# Fitting a nanobody to a helix and a strand of TonB

How does one small protein hold a helix and a strand at once, on a surface where greasy side chains lie among charged and polar ones? Any polar group it buries gives up water and needs a partner in return. That is the problem our nanobody faces on its target, TonB from Kordiimonas.

The target sequence: MKLSTALKSALVAATALFAISSQATAADTMKSWQQALLRAVSQNQSYPRAALMREIEGKAKVRLIVAADGTITAHEVIEATGNDLLDREIPKLVAKLNPLPALPEGQTDMRIVLPLEWALQ

The starting nanobody: EVQLVESGGGVVQPGGSLRLSCAASGSIFGINSMYWYRQAAGIERELIATITSGGSTDYVDSVKGRFTISRDNSENTMYLQMNSLRAEDTGLYYCAALVSGSGEYVLYWGQGTLVTVSS

Predicted complex (target, then binder):
């Protein structure tokens, strides 16, 4: 079997990827976990059509309780928007977020308060 | 409560530079990590740079080598030096701070400063 430069490069790349993956630090995984959470919120948050058509905006704050395996075990609406159309989206969003990626090694749970916003540009 | 106020945005030509500032005030003793995000029209808000209280930094690939985050703890101010700006860097730039205390983390946002890169 002939070994090509491309084959040798692919073998080295695979070895490097495995080594890099196995040596990720807790600080790196915490930053990555936080980014994954914020991206998941962005991708799953919906602006209800009725609220959008009526140009209803709002801000809310929600506390998430996240277990080590990434499961959202509870949420608490700390500050609601005060509008039923928007506030009904909060539990729908939380359900779509579940489960999040596992917490970094050494974390048994996490409590995090997130600002949510429905705004027109 | 922590308040974050960004400044330094403006209009610049491609290849140009800008320096953004984020001044923190209020209950600042719990501030841990600070972040720069950006949001172009019609796109989700994207984390682009992180700095910890100890000065460790991280960047997304699209800004590595062009942007530098720094922090002056004596002034409670974070900076973003943006060099070699491109049209795709246009957007609202937000400062954020992660604050720890009483067994939880809280994320705070600034109001944003507009950066426009156009000829």
């Amino acid at each position: 079997m002939k070994l090509s430069t491309a084959l040798k490069s692919a073998l080295v790349a695979a070895t490097a990827l495995f080594a890099i993956s196995s040596q990720a630090t807790a600080a790196d995984t915490m930053k990555s976990w936080q980014q994954a959470l914020l991206r998941a919120v962005s991708q799953n948050q919906s602006y209800p059509r009725a609220a959008l058509m009526r140009e209803i905006e709002g801000k809310a704050k929600v506390r998430l309780i996240v277990a080590a395996d990434g499961t959202i075990t509870a949420h608490e609406v700390i500050e609601a928007t005060g509008n039923d159309l928007l506030d009904r989206e909060i539990p729908k969003l939380v359900a779509k977020l579940n489960p999040l990626p596992a917490l970094p090694e050494g974390q048994t749970d996490m409590r995090i308060v997130l600002p949510l916003e429905w705004a027109l540009q | 409560e922590v308040q974050l106020v960004e400044s330094g945005g403006g209009v610049v030509q491609p290849g140009g530079s800008l320096r953004l500032s984020c001044a923190a005030s209020g209950s600042i003793f719990g501030i841990n990590s600070m972040y720069w995000y950006r949001q172009a029209a019609g796109i989700e808000r994207e984390l682009i740079a992180t700095i910890t209280s100890g000065g460790s930094t991280d960047y997304v690939d699209s800004v590595k080598g062009r942007f530098t985050i720094s922090r002056d703890n004596s002034e409670n101010t974070m900076y973003l030096q943006m060099n070699s700006l491109r049209a795709e860097d246009t957007g609202l730039y937000y400062c954020a701070a992660l604050v720890s205390g009483s067994g939880e983390y809280v994320l705070y946002w600034g109001q944003g400063t507009l950066v426009t890169v156009s000829s």

All structures and effects on binding here are computed, not measured. Residues are numbered sequentially along each chain, without an antibody numbering scheme. We compare each mutant with the current lead, beginning with the starting nanobody.

## 1. Y105Q

Y105Q, in the binder's CDR3 loop, is predicted to destabilize the complex. Tyr105 makes backbone hydrogen bonds to target Arg111 and Val113 and rests against target Ile112. Glutamine could offer the same backbone, yet the mutant cannot be placed reliably, which suggests that the ring supports the pairing.

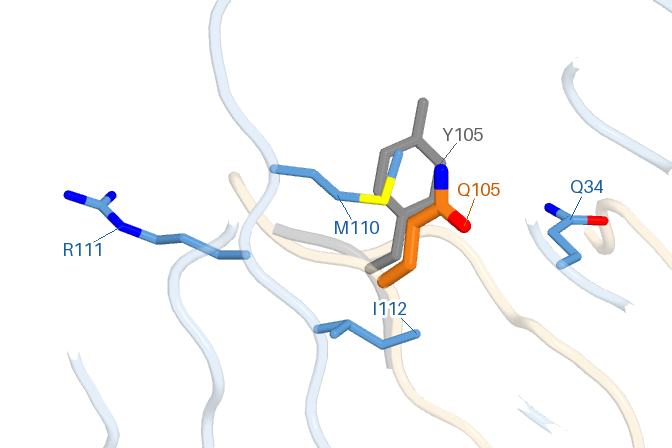
Y105Q beside target Gln34, Met110, Arg111 and Ile112, with the old side chain gray, the new one orange and target residues blue. Throughout, dashed lines are the polar contacts of just the one model drawn; some don't hold up in repeat predictions, and the text doesn't count them.

## 2. T50I

In CDR2, T50I is also expected to destabilize the complex. Binder Thr50 lies against target Lys31, while the isoleucine mutant has no well-defined binding position. Losing a hydroxyl and adding hydrocarbon may be a poor trade beside a lysine.

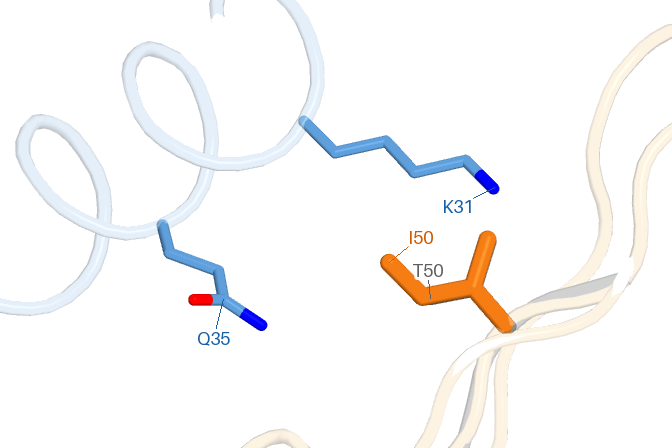
T50I overlaid on the lead's pose, near target Lys31 and Gln35.

## 3. E104A

Back in CDR3, E104A is predicted to destabilize the complex strongly. Binder Glu104 forms a salt bridge with target Arg63 and leans on target Arg111. Alanine has neither the charge nor the reach, plausibly explaining why no convincing complex emerges.

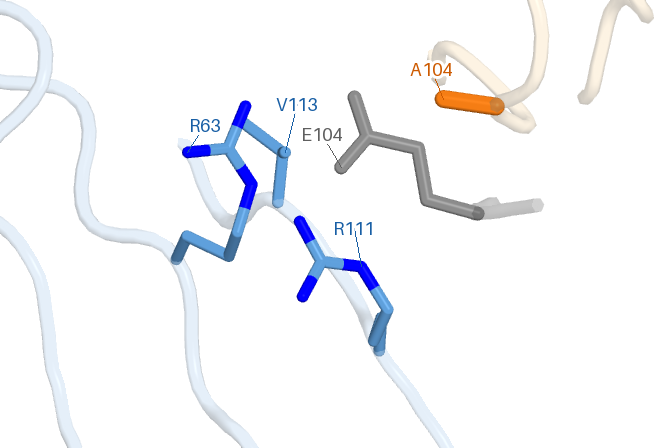
E104A overlaid on the lead's pose, with target Arg63, Arg111 and Val113.

## 4. D58S

D58S brings a large predicted destabilization. Binder Asp58, in CDR2, only grazes target Lys31, yet with serine the docking becomes uncertain. Attraction between the charges may matter, but so light a contact does not explain so large an effect.

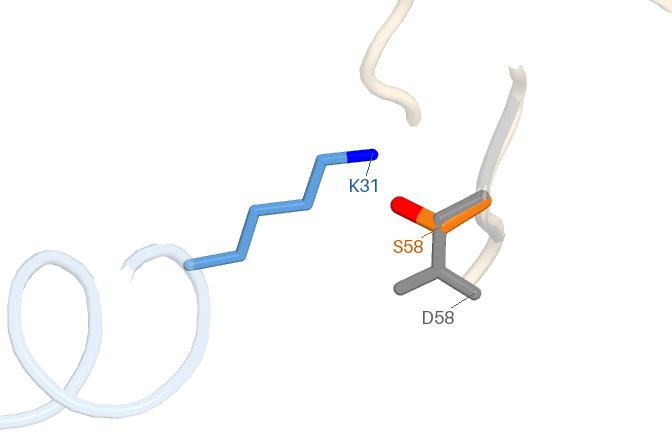
D58S overlaid on the lead's pose, beside target Lys31.

## 5. V106L

With V106L, the prediction is a less stable complex. Val106 of CDR3 sits against Val113 on the target strand, and leucine leaves the binding position unresolved. Valine is compact and branches next to the backbone, a shape that suits extended chain and may be preferred here.

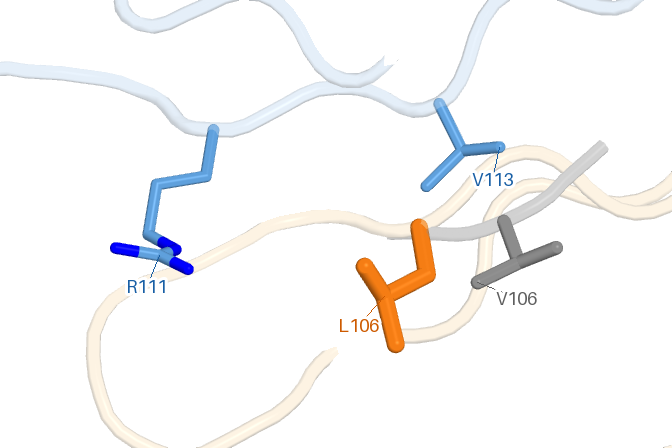
V106L with target Arg111 and Val113.

## 6. E104P

E104P is computed to destabilize the complex severely, leaving no dependable pose. Proline cannot replace the salt bridge to target Arg63, and it constrains the backbone. Since alanine also fares badly, losing the glutamate may be explanation enough.

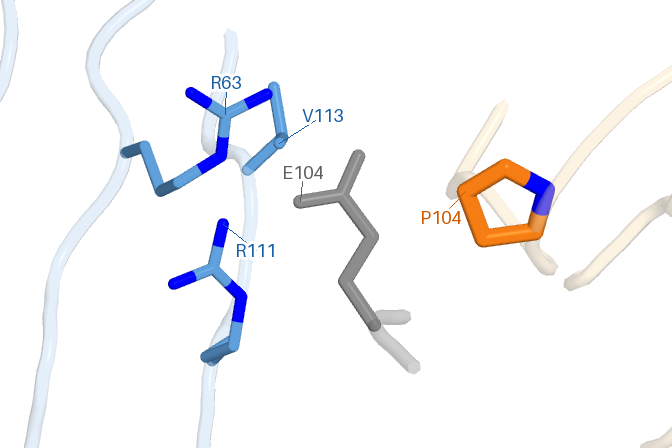
E104P overlaid on the lead's pose, near target Arg63, Arg111 and Val113.

## 7. Y35R

In CDR1, Y35R is predicted to destabilize the complex greatly. Binder Tyr35 hydrogen-bonds to Gln34 on the target helix, whereas the arginine mutant has no trustworthy placement. Perhaps a long, charged side chain is hard to accommodate here, though we cannot separate that from the loss of tyrosine.

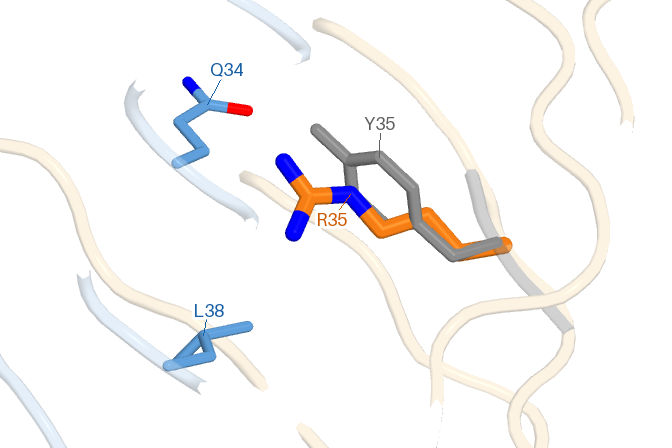
Y35R overlaid on the lead's pose, with target Gln34 and Leu38.

## 8. E104D

For E104D, the predicted destabilization is again large. Aspartate keeps the charge that pairs with target Arg63 but is one methylene shorter, and the binder no longer settles into a clear position. Charge alone seems insufficient: it probably needs glutamate's reach.

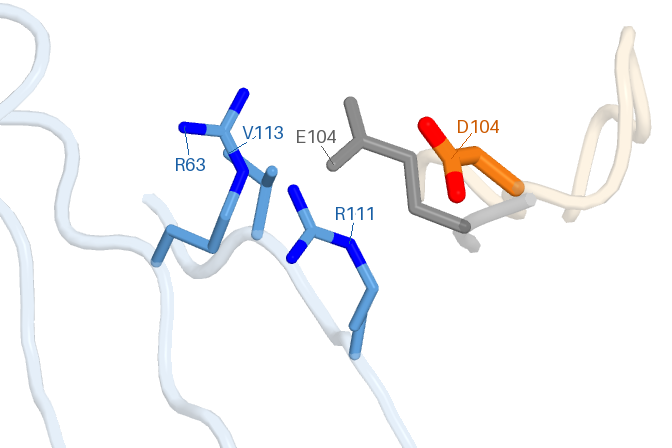
E104D overlaid on the lead's pose, beside target Arg63, Arg111 and Val113.

## 9. V106M

V106M is expected to destabilize the complex. Valine's contact with target Val113 gives way to an uncertain arrangement. Methionine, like leucine, is hydrophobic but longer and unbranched at its first side-chain carbon, so shape again appears to matter.

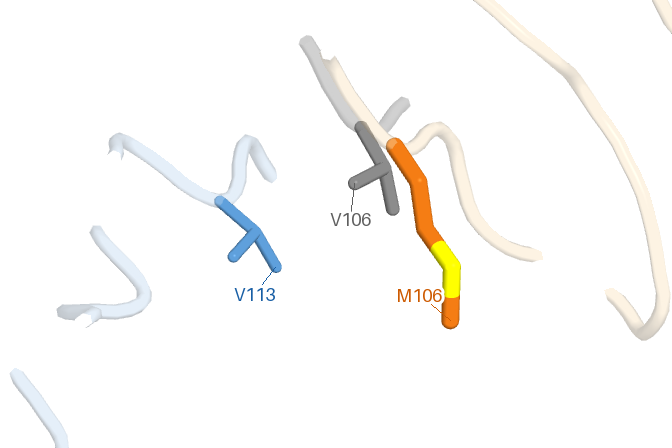
V106M overlaid on the lead's pose, next to target Val113.

## 10. I28T

I28T is predicted to stabilize the complex strongly, and this mutant becomes the current lead. Neither isoleucine nor threonine at this CDR1 position makes lasting contact with the target, so contacts do not explain the gain. An effect on the loop's shape is possible, but that is conjecture.

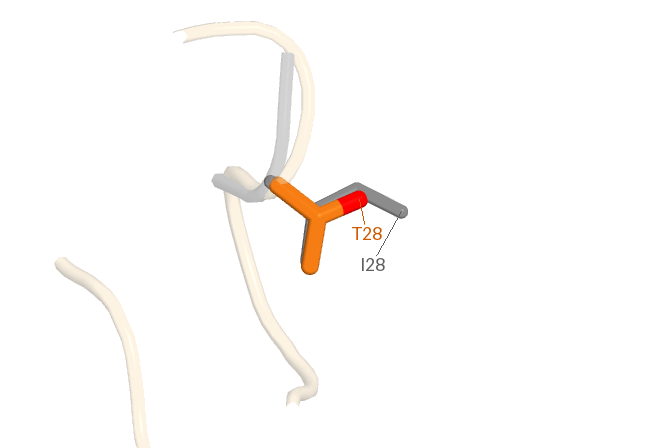
I28T, with the previous binder overlaid on the mutant's pose and no target residue near enough to draw.

## 11. V106S

Added to I28T, V106S is computed to destabilize the complex sharply. Small, polar serine offers target Val113 little of valine's hydrocarbon surface, and no reliable pose results. Taken with leucine and methionine, this suggests that binder position 106 needs both a nonpolar surface and a compact, branched shape.

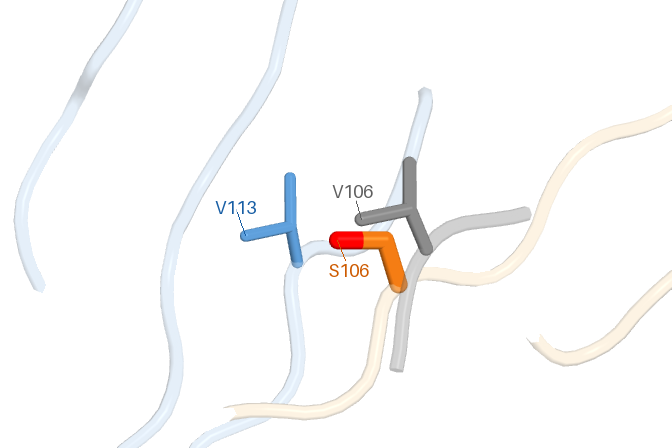
V106S beside target Val113.

## 12. N32S

N32S is predicted to stabilize the complex, so it joins I28T in the current lead. Both asparagine and serine at this CDR1 position merely brush target Gln34. Elsewhere, binder Leu47 gains contact with target Leu38, while binder Glu104 loses a salt bridge to target Arg111 but keeps the one to Arg63. The smaller residue may let the surfaces settle differently, though the contacts give no clear cause.

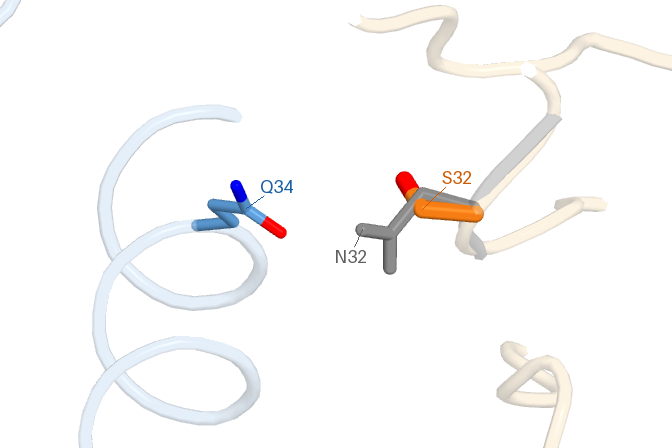
N32S beside target Gln34.

## 13. L98W/V106N

Together, the CDR3 mutations L98W/V106N are expected to destabilize the complex, and the lead stays as it is. Binder Leu98 touches target Gln34 and Ile112, and tryptophan extends this to Leu37 and Leu38. Binder Asn106 still meets target Val113, but sets a polar amide against hydrocarbon.

The pose also shifts. Among other changes, binder Glu1 gains a salt bridge to target Lys61, and binder Arg45 loses one to target Glu117. The earlier valine replacements make V106N the likelier culprit, but this pair does not isolate it.

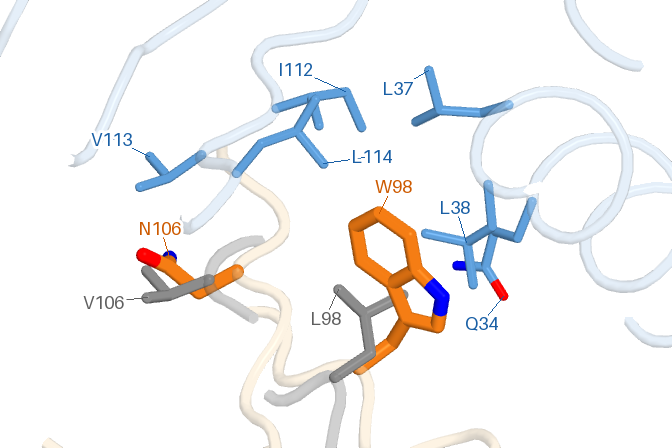
L98W/V106N with target Gln34, Leu37, Leu38, Ile112, Val113 and Leu114.

## 14. Y105D

A large destabilization is predicted for Y105D. In the current lead, Tyr105 lies against target Met110 and Ile112 while its backbone pairs with the strand. With aspartate the binder cannot be positioned with confidence, presumably because a short, charged group is a poor neighbour for those hydrophobic residues.

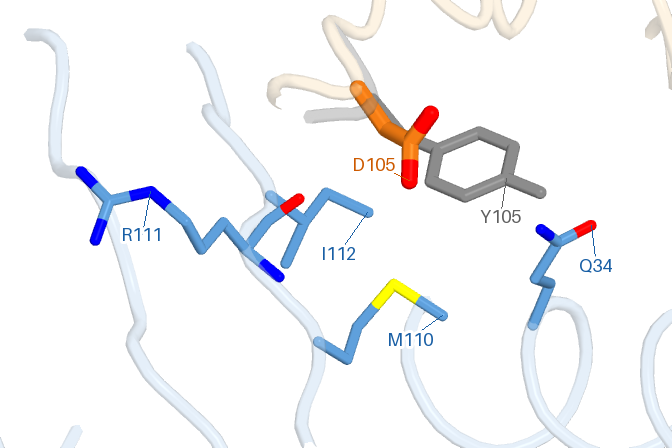
Y105D overlaid on the lead's pose, near target Gln34, Met110, Arg111 and Ile112.

## 15. E104A

E104A, now on the I28T/N32S background, is once more predicted to destabilize the complex strongly. It removes the side chain that bridges to target Arg63 and rests on Arg111, and the docking again becomes unclear. The CDR1 mutations apparently do not relieve the dependence on this glutamate.

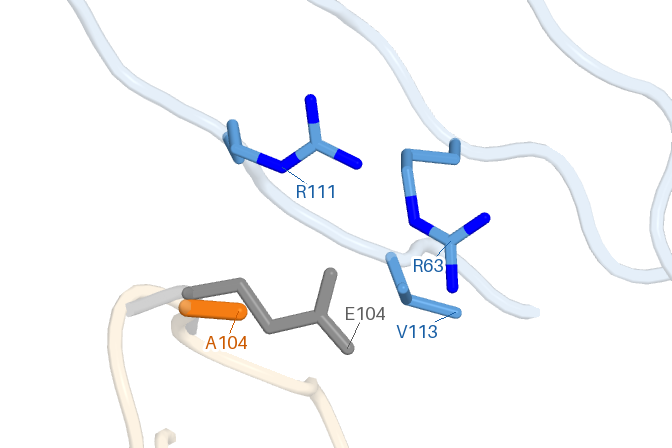
E104A overlaid on the I28T/N32S pose, with target Arg63, Arg111 and Val113.

## 16. Y35A/L98W

The pair Y35A/L98W is predicted to stabilize the complex, and both mutations enter the current lead. Binder Tyr35 touches target Leu38 beforehand, whereas Ala35 makes no persistent contact. Binder Trp98 keeps leucine's contacts with target Gln34 and Ile112 and adds Leu38 and Leu114, covering more of both helix and strand.

Elsewhere, binder Thr50 gains a hydrogen bond to target Lys31, and binder Glu44 switches its hydrogen bond from the backbone of target Tyr47 to target Ser42. Binder Arg45 loses its salt bridge to target Glu117, and binder Leu47 leaves target Leu38. Alanine may make room for the large indole ring, but neither mutation is tested alone, so the credit belongs to the pair.

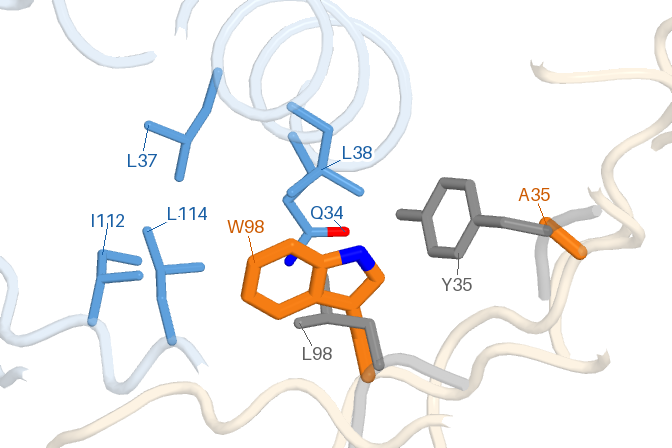
Y35A/L98W with target Gln34, Leu37, Leu38, Ile112 and Leu114.

## 17. Y105D

On this lead, Y105D is computed to destabilize the complex greatly. Aspartate keeps the backbone hydrogen bonds to target Arg111 and Val113 but loses tyrosine's packing against target Met30, Met110 and Ile112. The pose shifts, with binder Trp98 leaving target Leu38 as binder Tyr37 and Trp109 move against it. Because the backbone pairing survives, we can infer that the ring's own packing matters.

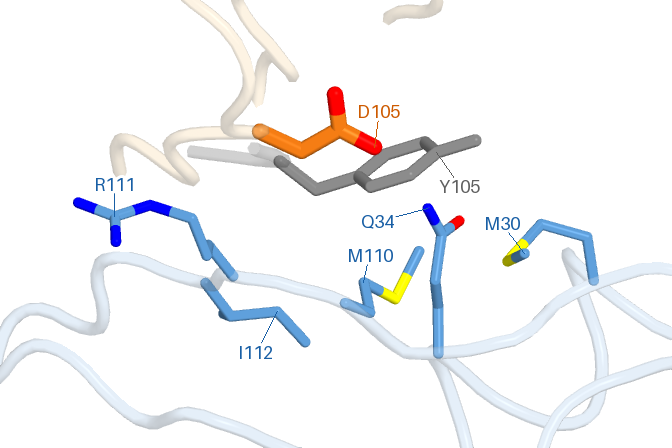
Y105D with target Met30, Gln34, Met110, Arg111 and Ile112.

## 18. S33G/S102G

S33G/S102G carries a large predicted destabilization and is not kept. In CDR1, glycine loses the faint contact of Ser33 with target Gln34. In CDR3, Gly102 gains a backbone hydrogen bond to target Arg111, where serine has no steady partner.

Binder Glu44 trades its hydrogen bond to target Ser42 for a salt bridge to Arg39, binder Tyr37 replaces Trp98 against target Leu38, and binder Asp58 approaches the like-charged target Asp28. That repulsion, or the flexibility of the glycines, may outweigh the new contacts. We cannot say which mutation is responsible.

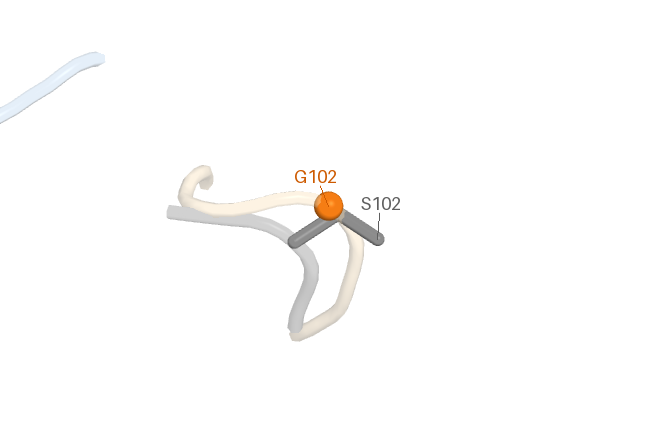
S102G, with no target residue near enough to draw.

## What this target asks of a binder

The best design of the series is I28T/N32S/Y35A/L98W. Its interface is confidently modelled, and its complex is predicted to be far more stable than the starting one.

Its sequence: EVQLVESGGGVVQPGGSLRLSCAASGSTFGISSMAWYRQAAGIERELIATITSGGSTDYVDSVKGRFTISRDNSENTMYLQMNSLRAEDTGLYYCAAWVSGSGEYVLYWGQGTLVTVSS

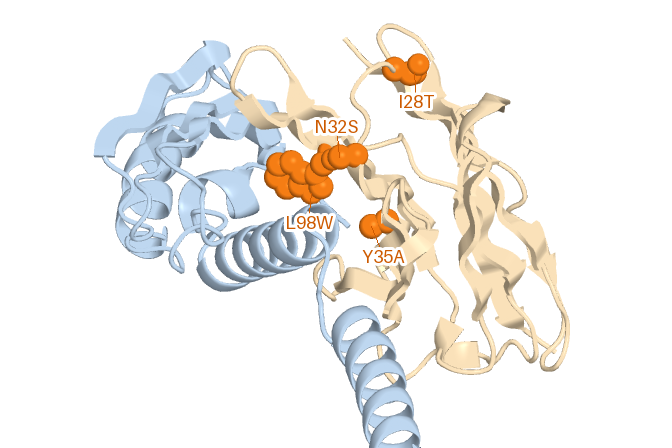
The whole final complex, with the target pale blue, the binder pale orange and the side chains that differ from the start as orange spheres.

Along the target strand, the predictions favor a CDR3 that pairs backbone to backbone and supports that pairing with fitting side chains. Binder position 104 wants glutamate, long enough to reach target Arg63. Position 105 wants tyrosine's ring against target Met30, Met110 and Ile112, and position 106 wants compact valine against target Val113. Binder Leu107 and Trp109, never varied here, continue the packing to target Pro115.

Toward the helix, the predictions favor a large aromatic residue at binder position 98 combined with a small one at 35. They also favor keeping binder Thr50 and Asp58 near target Lys31, and small polar residues at binder positions 28 and 32, for reasons the contacts leave open.

They argue against shortening or neutralizing the binder's Glu104, replacing Tyr105 with an amide or acid, making Val106 longer or polar, putting arginine at 35, and placing glycines at both 33 and 102.